The target was LptC, the periplasmic protein of the LPS export ABC transporter, from Prosthecochloris.

Target sequence: MQFVGENAPVQESWDITITLDSRGRSRIELKAAHLSEYRDDKSITRELDGGVEAVFSDSSGVTTATIHAEKGTIHPNGDLEAFNDVILTSADRTVIKTSYIKRFASTSRLWTDRYIVIEKPSETIRGYGLESDDALKNYTIFKASGEAELKP

Starting minibinder sequence: GIDLRLKVKENKVQIRIRNKDTGETIRLTLIGDYELDIRVEDGALKIFFQADGLVKVNPPFDDDPDTIDLSFNLDELGDGFRKKIRFKDDNN

The two are predicted to dock like this:
Amino acid sequence: MQFVGENAPVQESWDITITLDSRGRSRIELKAAHLSEYRDDKSITRELDGGVEAVFSDSSGVTTATIHAEKGTIHPNGDLEAFNDVILTSADRTVIKTSYIKRFASTSRLWTDRYIVIEKPSETIRGYGLESDDALKNYTIFKASGEAELKP
Amino acid sequence: GIDLRLKVKENKVQIRIRNKDTGETIRLTLIGDYELDIRVEDGALKIFFQADGLVKVNPPFDDDPDTIDLSFNLDELGDGFRKKIRFKDDNN
């Protein structure tokens, strides 16, 4: 029996920039060193690697958050995933570190079930799981612990 | 100065801390079995927390009248102040 080799991408690109509009609310600009596109039926899945940067902007063009990771996936339905050494930074200086995060296109919400560390100027929170808006303004962490310090 | 407010009811505690001089605000809600330890040390308000359920950051306003509502002003507390609050549901 002859095996067809591993699924090969229908297209590969290097040093790419992709712009995505998210339901008219925000714009996402993705940059990556390498992109592989895979076709299944009538849908295309995009795999990004070699370093990925995503910049989220509101409808006025103002940056609300950035994401850095080693790898990412753009699903046909617009869902985004980021893998390995994921760092999210919001405009208000919230920094989130995890190994994996997903953004749902339908709700524009961020989610992970992995260990997560959230750092803000006066507080640090750790936990296993996160649900958040994509501007990192309001969020919920599961099995969480942390500390805060404020000086007069 | 710094204002600290706690609203406590069973497995839920809402924490609000406001620096009146800078406007900096921390809002947390702990839900589930939790431990909350608040201290004034080295001239600073320090907060340590853990929850087995969830922690909400910047949650929507919740003004439940059945809560135990505690308020403190740090200018009145001084070094050595400590408040520890915990909740653990037993098996019944």

Every structure and effect on binding described here was predicted by computation, not measured.

The first variant changed binder Leu54 to Lys and was expected to enhance affinity greatly. Both side chains lay against target Thr140 and Phe142 from the binder's sixth strand, so the contacts alone did not explain the gain. Possibly the site was partly exposed and suited a charged tip better than a bulky hydrophobic one. This variant became the working design.

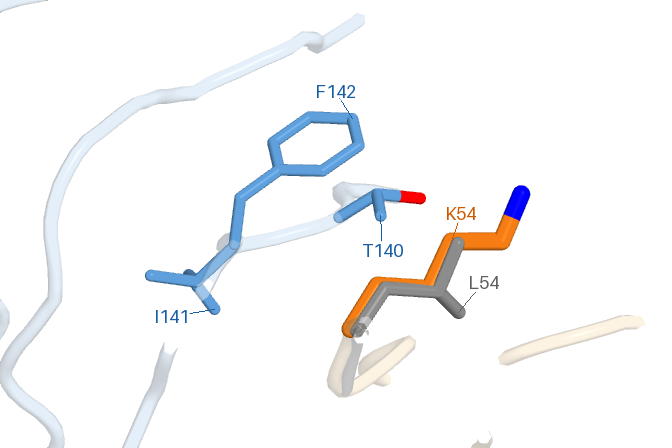
Leu54 to Lys beside target Thr140 and Phe142, with the old side chain gray, the new one orange and target residues blue. Here and below, any dashes link polar atoms that lie close in one sampled model; some don't hold up in repeat predictions, and the text doesn't count them.

Editing binder Asp75 to Lys was also expected to enhance affinity. Neither loop residue made steady contact with the target, but binder Leu74 now reached target Pro152, and binder Ile26 met target Ala148. The charge reversal presumably acted indirectly, and it was carried forward.

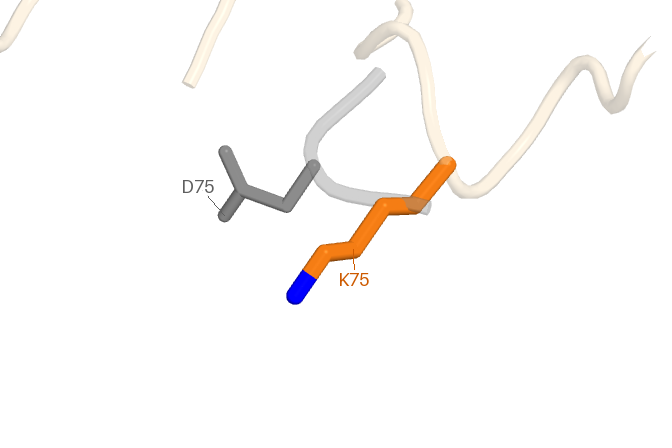
Asp75 to Lys, with no target residue close enough to show.

The next variant combined binder Lys46 to Tyr with Lys54 to Trp, and a large reduction in affinity was expected. Tyr46, on the fifth strand, added a hydrogen bond to target Glu149, while Trp54 stayed against target Thr140 and Phe142. However, binder Ala44 lost target Glu149, and the contacts gained with Lys75 disappeared. Either aromatic residue could have been responsible, and neither was kept.

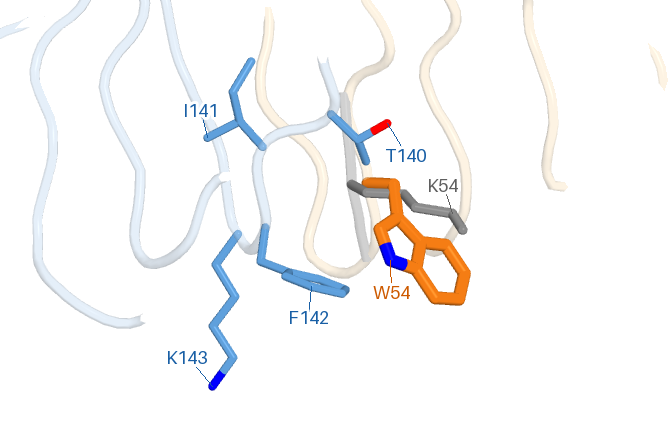
Lys54 to Trp beside target Thr140 and Phe142.

With binder Lys12 to Arg, affinity was expected to stay about the same. The edit preserved the positive charge at a second-strand position that had no steady target contact before or after. The working design retained Lys12.

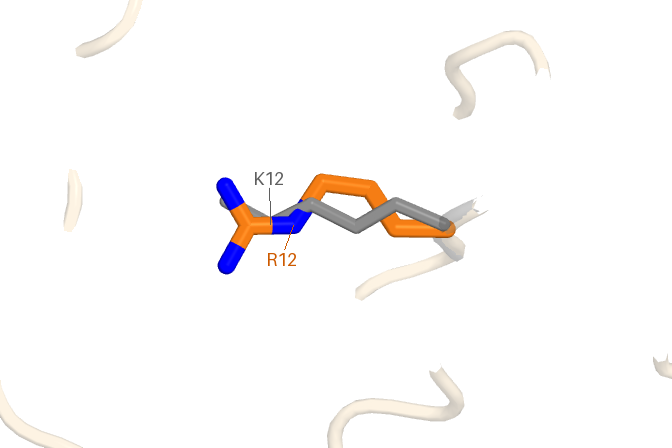
Lys12 to Arg, with no target residue near enough to draw.

Together, binder Ala44 to Ser and Lys46 to Phe were expected to reduce affinity. Ala44 had rested against target Glu149 and Lys151, which the more polar serine only grazed. Phe46 still touched target Glu149 but offered no positive charge to complement it. The effects of these fifth-strand edits could not be separated, and both were dropped.

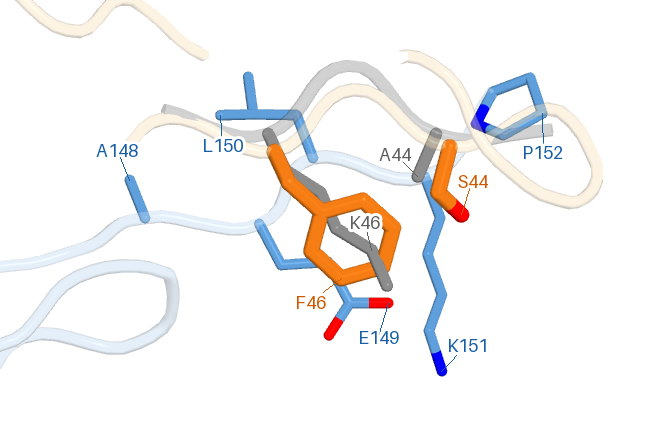
Ala44 to Ser and Lys46 to Phe near target Glu149 and Lys151.

A reduction in affinity was expected from binder Ile47 to Phe. This fifth-strand position kept both its backbone hydrogen bond and its packing with target Ala148, while binder Ile26 traded target Ala148 for Glu123. The larger ring may have crowded its neighbors, although the contacts gave no clear cause. Ile47 stayed.

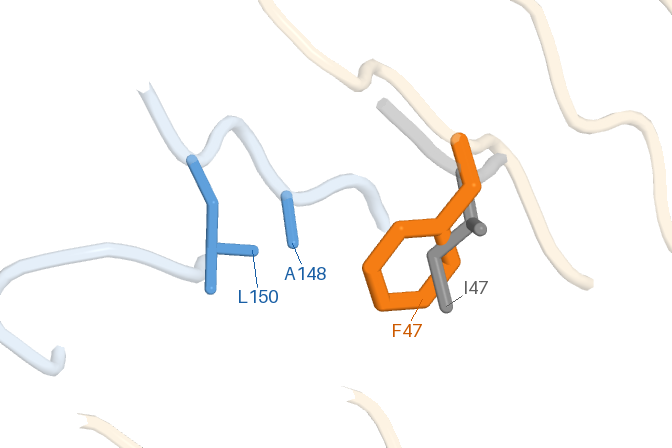
Ile47 to Phe beside target Ala148 and Leu150.

Pairing binder Gln50 to Pro with Val57 to Lys was expected to reduce affinity sharply. Pro50 lost most of the contact with target Ser145, and the backbone hydrogen bond to target Ala144 passed from binder Ala51 to Gly53. Lys57 formed a salt bridge with target Glu123 but approached the like-charged target Lys120, and binder Asn58 lost its bond to target Asn138. Strand distortion by proline, charge repulsion or both could have accounted for the result. Neither edit was retained.

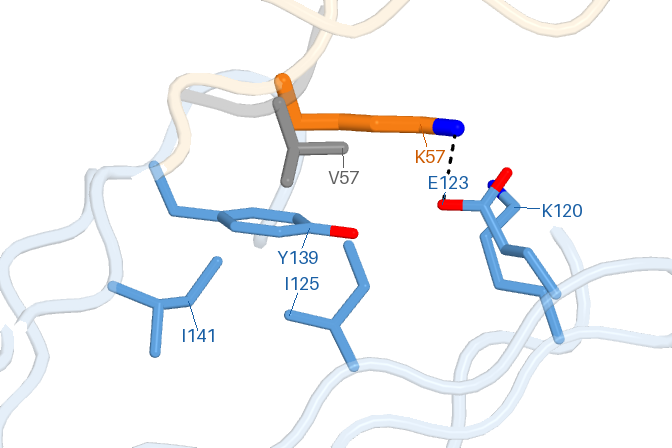
Val57 to Lys among target Lys120, Glu123 and Tyr139.

Changing binder Ile17 to Ala was expected to leave affinity essentially unchanged. The shorter side chain on the second strand scarcely reached target Leu150, and binder Ile2 lost target Lys151 and Pro152. Other residues around target Leu150 may have covered it well enough. The working design kept Ile17.

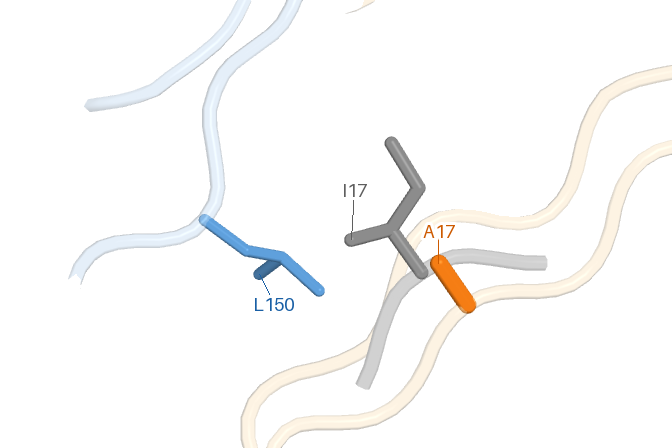
Ile17 to Ala beside target Leu150.

The variant carrying binder Phe48 to Arg was expected to reduce affinity. The fifth-strand ring had lain against target Glu147, whereas arginine only brushed that residue and formed no salt bridge. Packing against the glutamate apparently mattered more than placing an opposite charge nearby, and Phe48 remained.

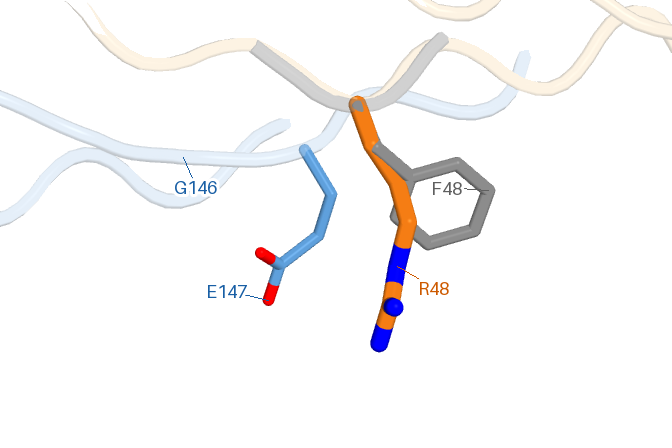
Phe48 to Arg near target Gly146 and Glu147.

Little change in affinity was expected from binder Val57 to Tyr. Tyrosine preserved the sixth strand's backbone bond and side-chain contact with target Tyr139, while also touching target Lys120 and hydrogen bonding to target Glu123. These additions may merely have replaced interactions with water. The edit was not adopted.

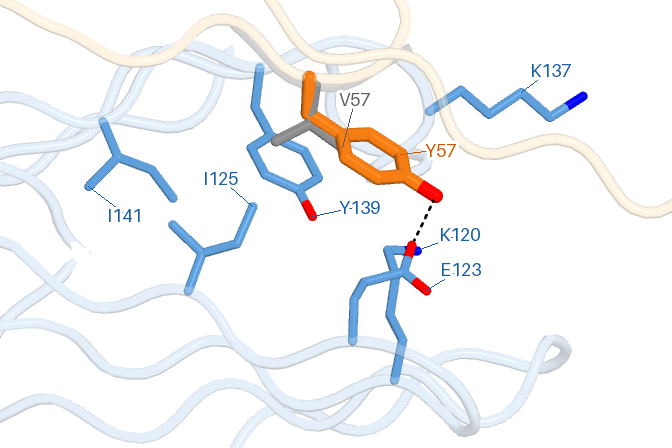
Val57 to Tyr among target Lys120, Glu123 and Tyr139.

Editing binder Glu24 to Asn was expected to reduce affinity. From the third strand, glutamate had hydrogen bonded to target Ser122 and leaned on target Leu150. The shorter, neutral asparagine held neither contact, probably for lack of reach, and Glu24 was kept.

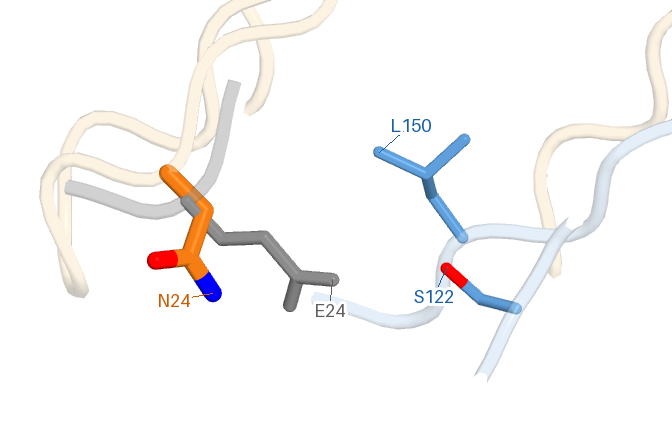
Glu24 to Asn near target Ser122 and Leu150.

For binder Ala51 to Val, the expected affinity was about that of the working design. Both residues bonded to target Ala144 through the backbone of the fifth strand, and the larger side chain found no contact of its own. Ala51 stayed in place.

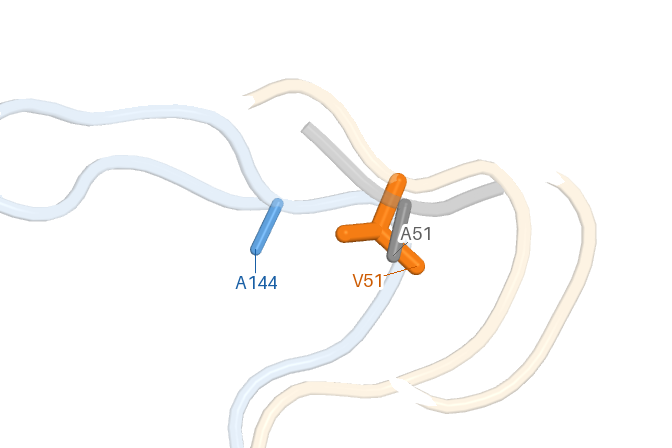
Ala51 to Val beside target Ala144.

Another variant joined binder Asp42 to Pro with Leu45 to Ser and was expected to reduce affinity greatly. Loop residue Asp42 had only skimmed target Lys151, while Leu45 had shared a backbone hydrogen bond with target Leu150. The variant could not be placed reliably on the target, so its contacts were unknown. A constrained loop or the loss of a hydrophobic side chain might have unsettled the fifth strand. Both edits were discarded.

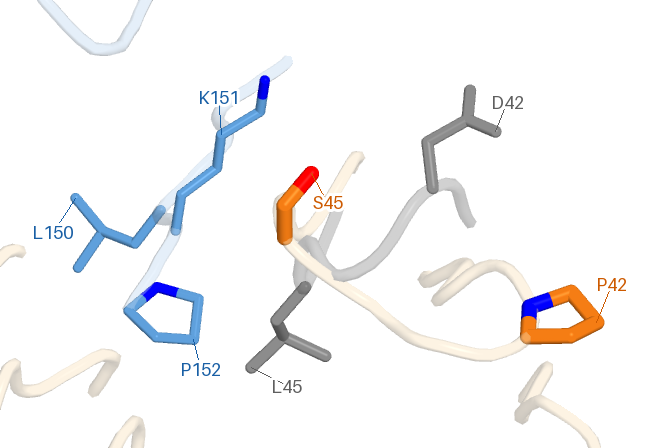
Asp42 to Pro and Leu45 to Ser, overlaid on the working design's pose near target Leu150, Lys151 and Pro152.

Changing binder Ile2 to Ala was expected to reduce affinity. In the working design, this first-strand isoleucine touched target Leu150, Lys151 and Pro152, whereas alanine hardly reached even Leu150. Binder Ile26 and Ile47 also lost packing with the target, suggesting that Ile2 supported a wider hydrophobic cluster. It was retained.

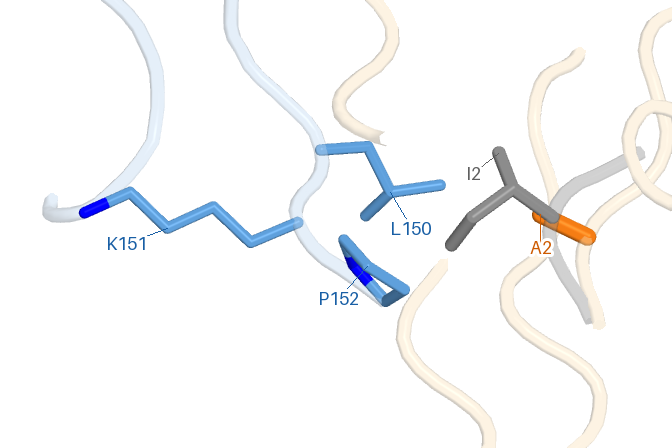
Ile2 to Ala beside target Leu150, Lys151 and Pro152.

Reduced affinity was likewise expected from binder Val55 to Ala. The sixth strand's backbone bond to target Ile141 survived, but the side chain no longer reached target Ala144, which binder Phe49 now touched. Valine's branched side chain probably filled this space and favored the strand conformation better, and it stayed.

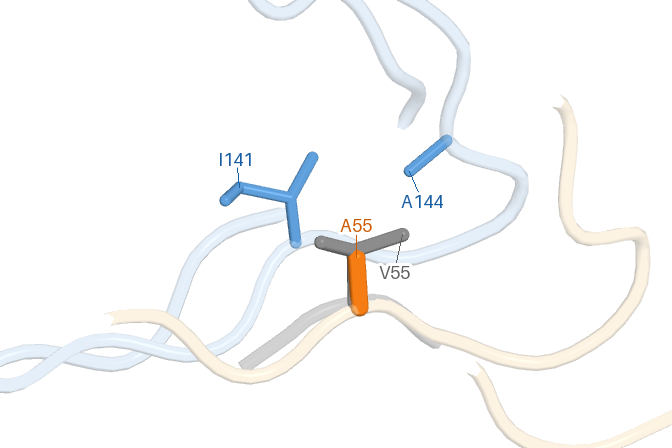
Val55 to Ala near target Ile141 and Ala144.

In combination, binder Asn19 to Ser and Ile26 to Val were expected to reduce affinity. Ser19 preserved the second strand's hydrogen bond to the backbone of target Lys151. Val26, on the third strand, kept target Leu150 but lost Ala148, and binder Ala44 lost target Lys151. Looser packing was a plausible cause, though neither edit was tested alone. Neither was carried forward.

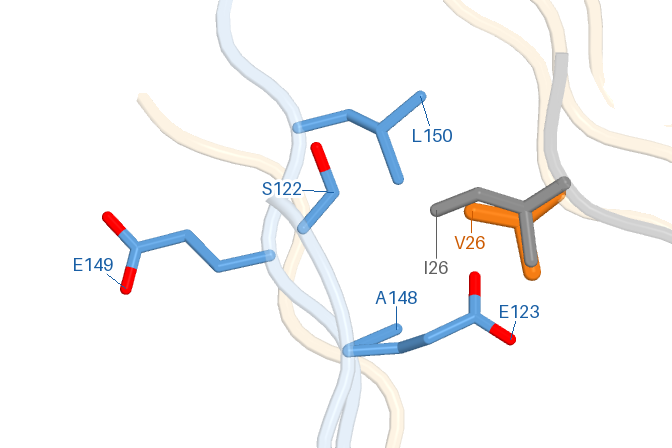
Ile26 to Val near target Ala148 and Leu150.

Combining binder Lys54 to Ala with Leu74 to Val was expected to enhance affinity. Ala54 kept target Phe142 but gave up Thr140, and loop residue Val74 no longer reached target Pro152. Meanwhile, binder Lys46 gained a salt bridge with target Glu149, which may have outweighed those losses. Neither edit could be credited alone, and both entered the working design.

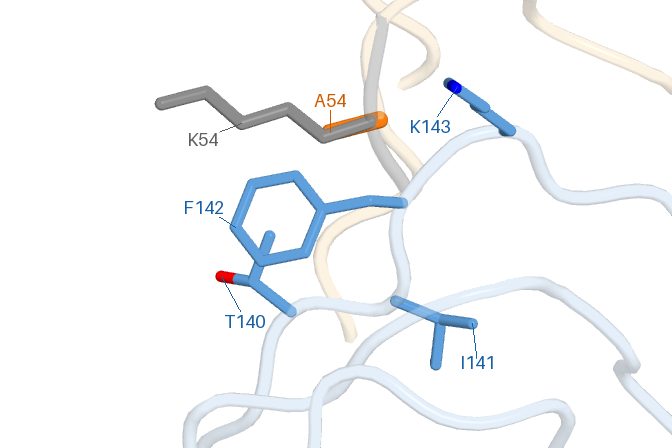
Lys54 to Ala beside target Thr140 and Phe142.

That variant was the best of the series. It differed from the start by Leu54 to Ala, Leu74 to Val and Asp75 to Lys, which together were expected to enhance affinity greatly, and its interface was predicted with confidence.

Final sequence: GIDLRLKVKENKVQIRIRNKDTGETIRLTLIGDYELDIRVEDGALKIFFQADGAVKVNPPFDDDPDTIDLSFNVKELGDGFRKKIRFKDDNN

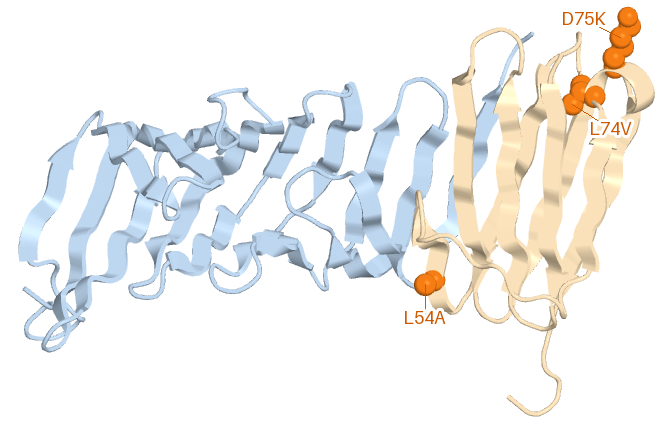
The final complex, with the target pale blue, the binder pale orange and side chains that differ from the start as orange spheres.

Overall, the predictions favored a binder that paired its strands with the target stretch from Tyr139 to Leu150, using backbone hydrogen bonds from binder Leu45, Ile47, Phe49, Ala51, Gly53, Val55 and Val57. They favored branched hydrophobic side chains at binder positions 2, 26, 47 and 55, facing target Leu150, Ala148 and Ala144, and an aromatic ring at position 48 against target Glu147. Polar support came from binder Glu24 to target Ser122, binder Lys46 to target Glu149, and binder Asn19 and Asn58 to the target backbone. The better designs had lysine or alanine at binder position 54, in place of a bulky hydrophobic residue, and lysine at position 75.

The predictions disfavored shortening binder Ile2, Glu24 or Val55, enlarging Ile47, and exchanging Phe48 for arginine. On the weaker evidence of paired edits, they also disfavored proline at binder position 42 or 50, serine at 44 or 45, aromatic residues at 46 or 54, and lysine at 57. Larger side chains at 51 and 57 brought no predicted benefit, even when they added contacts.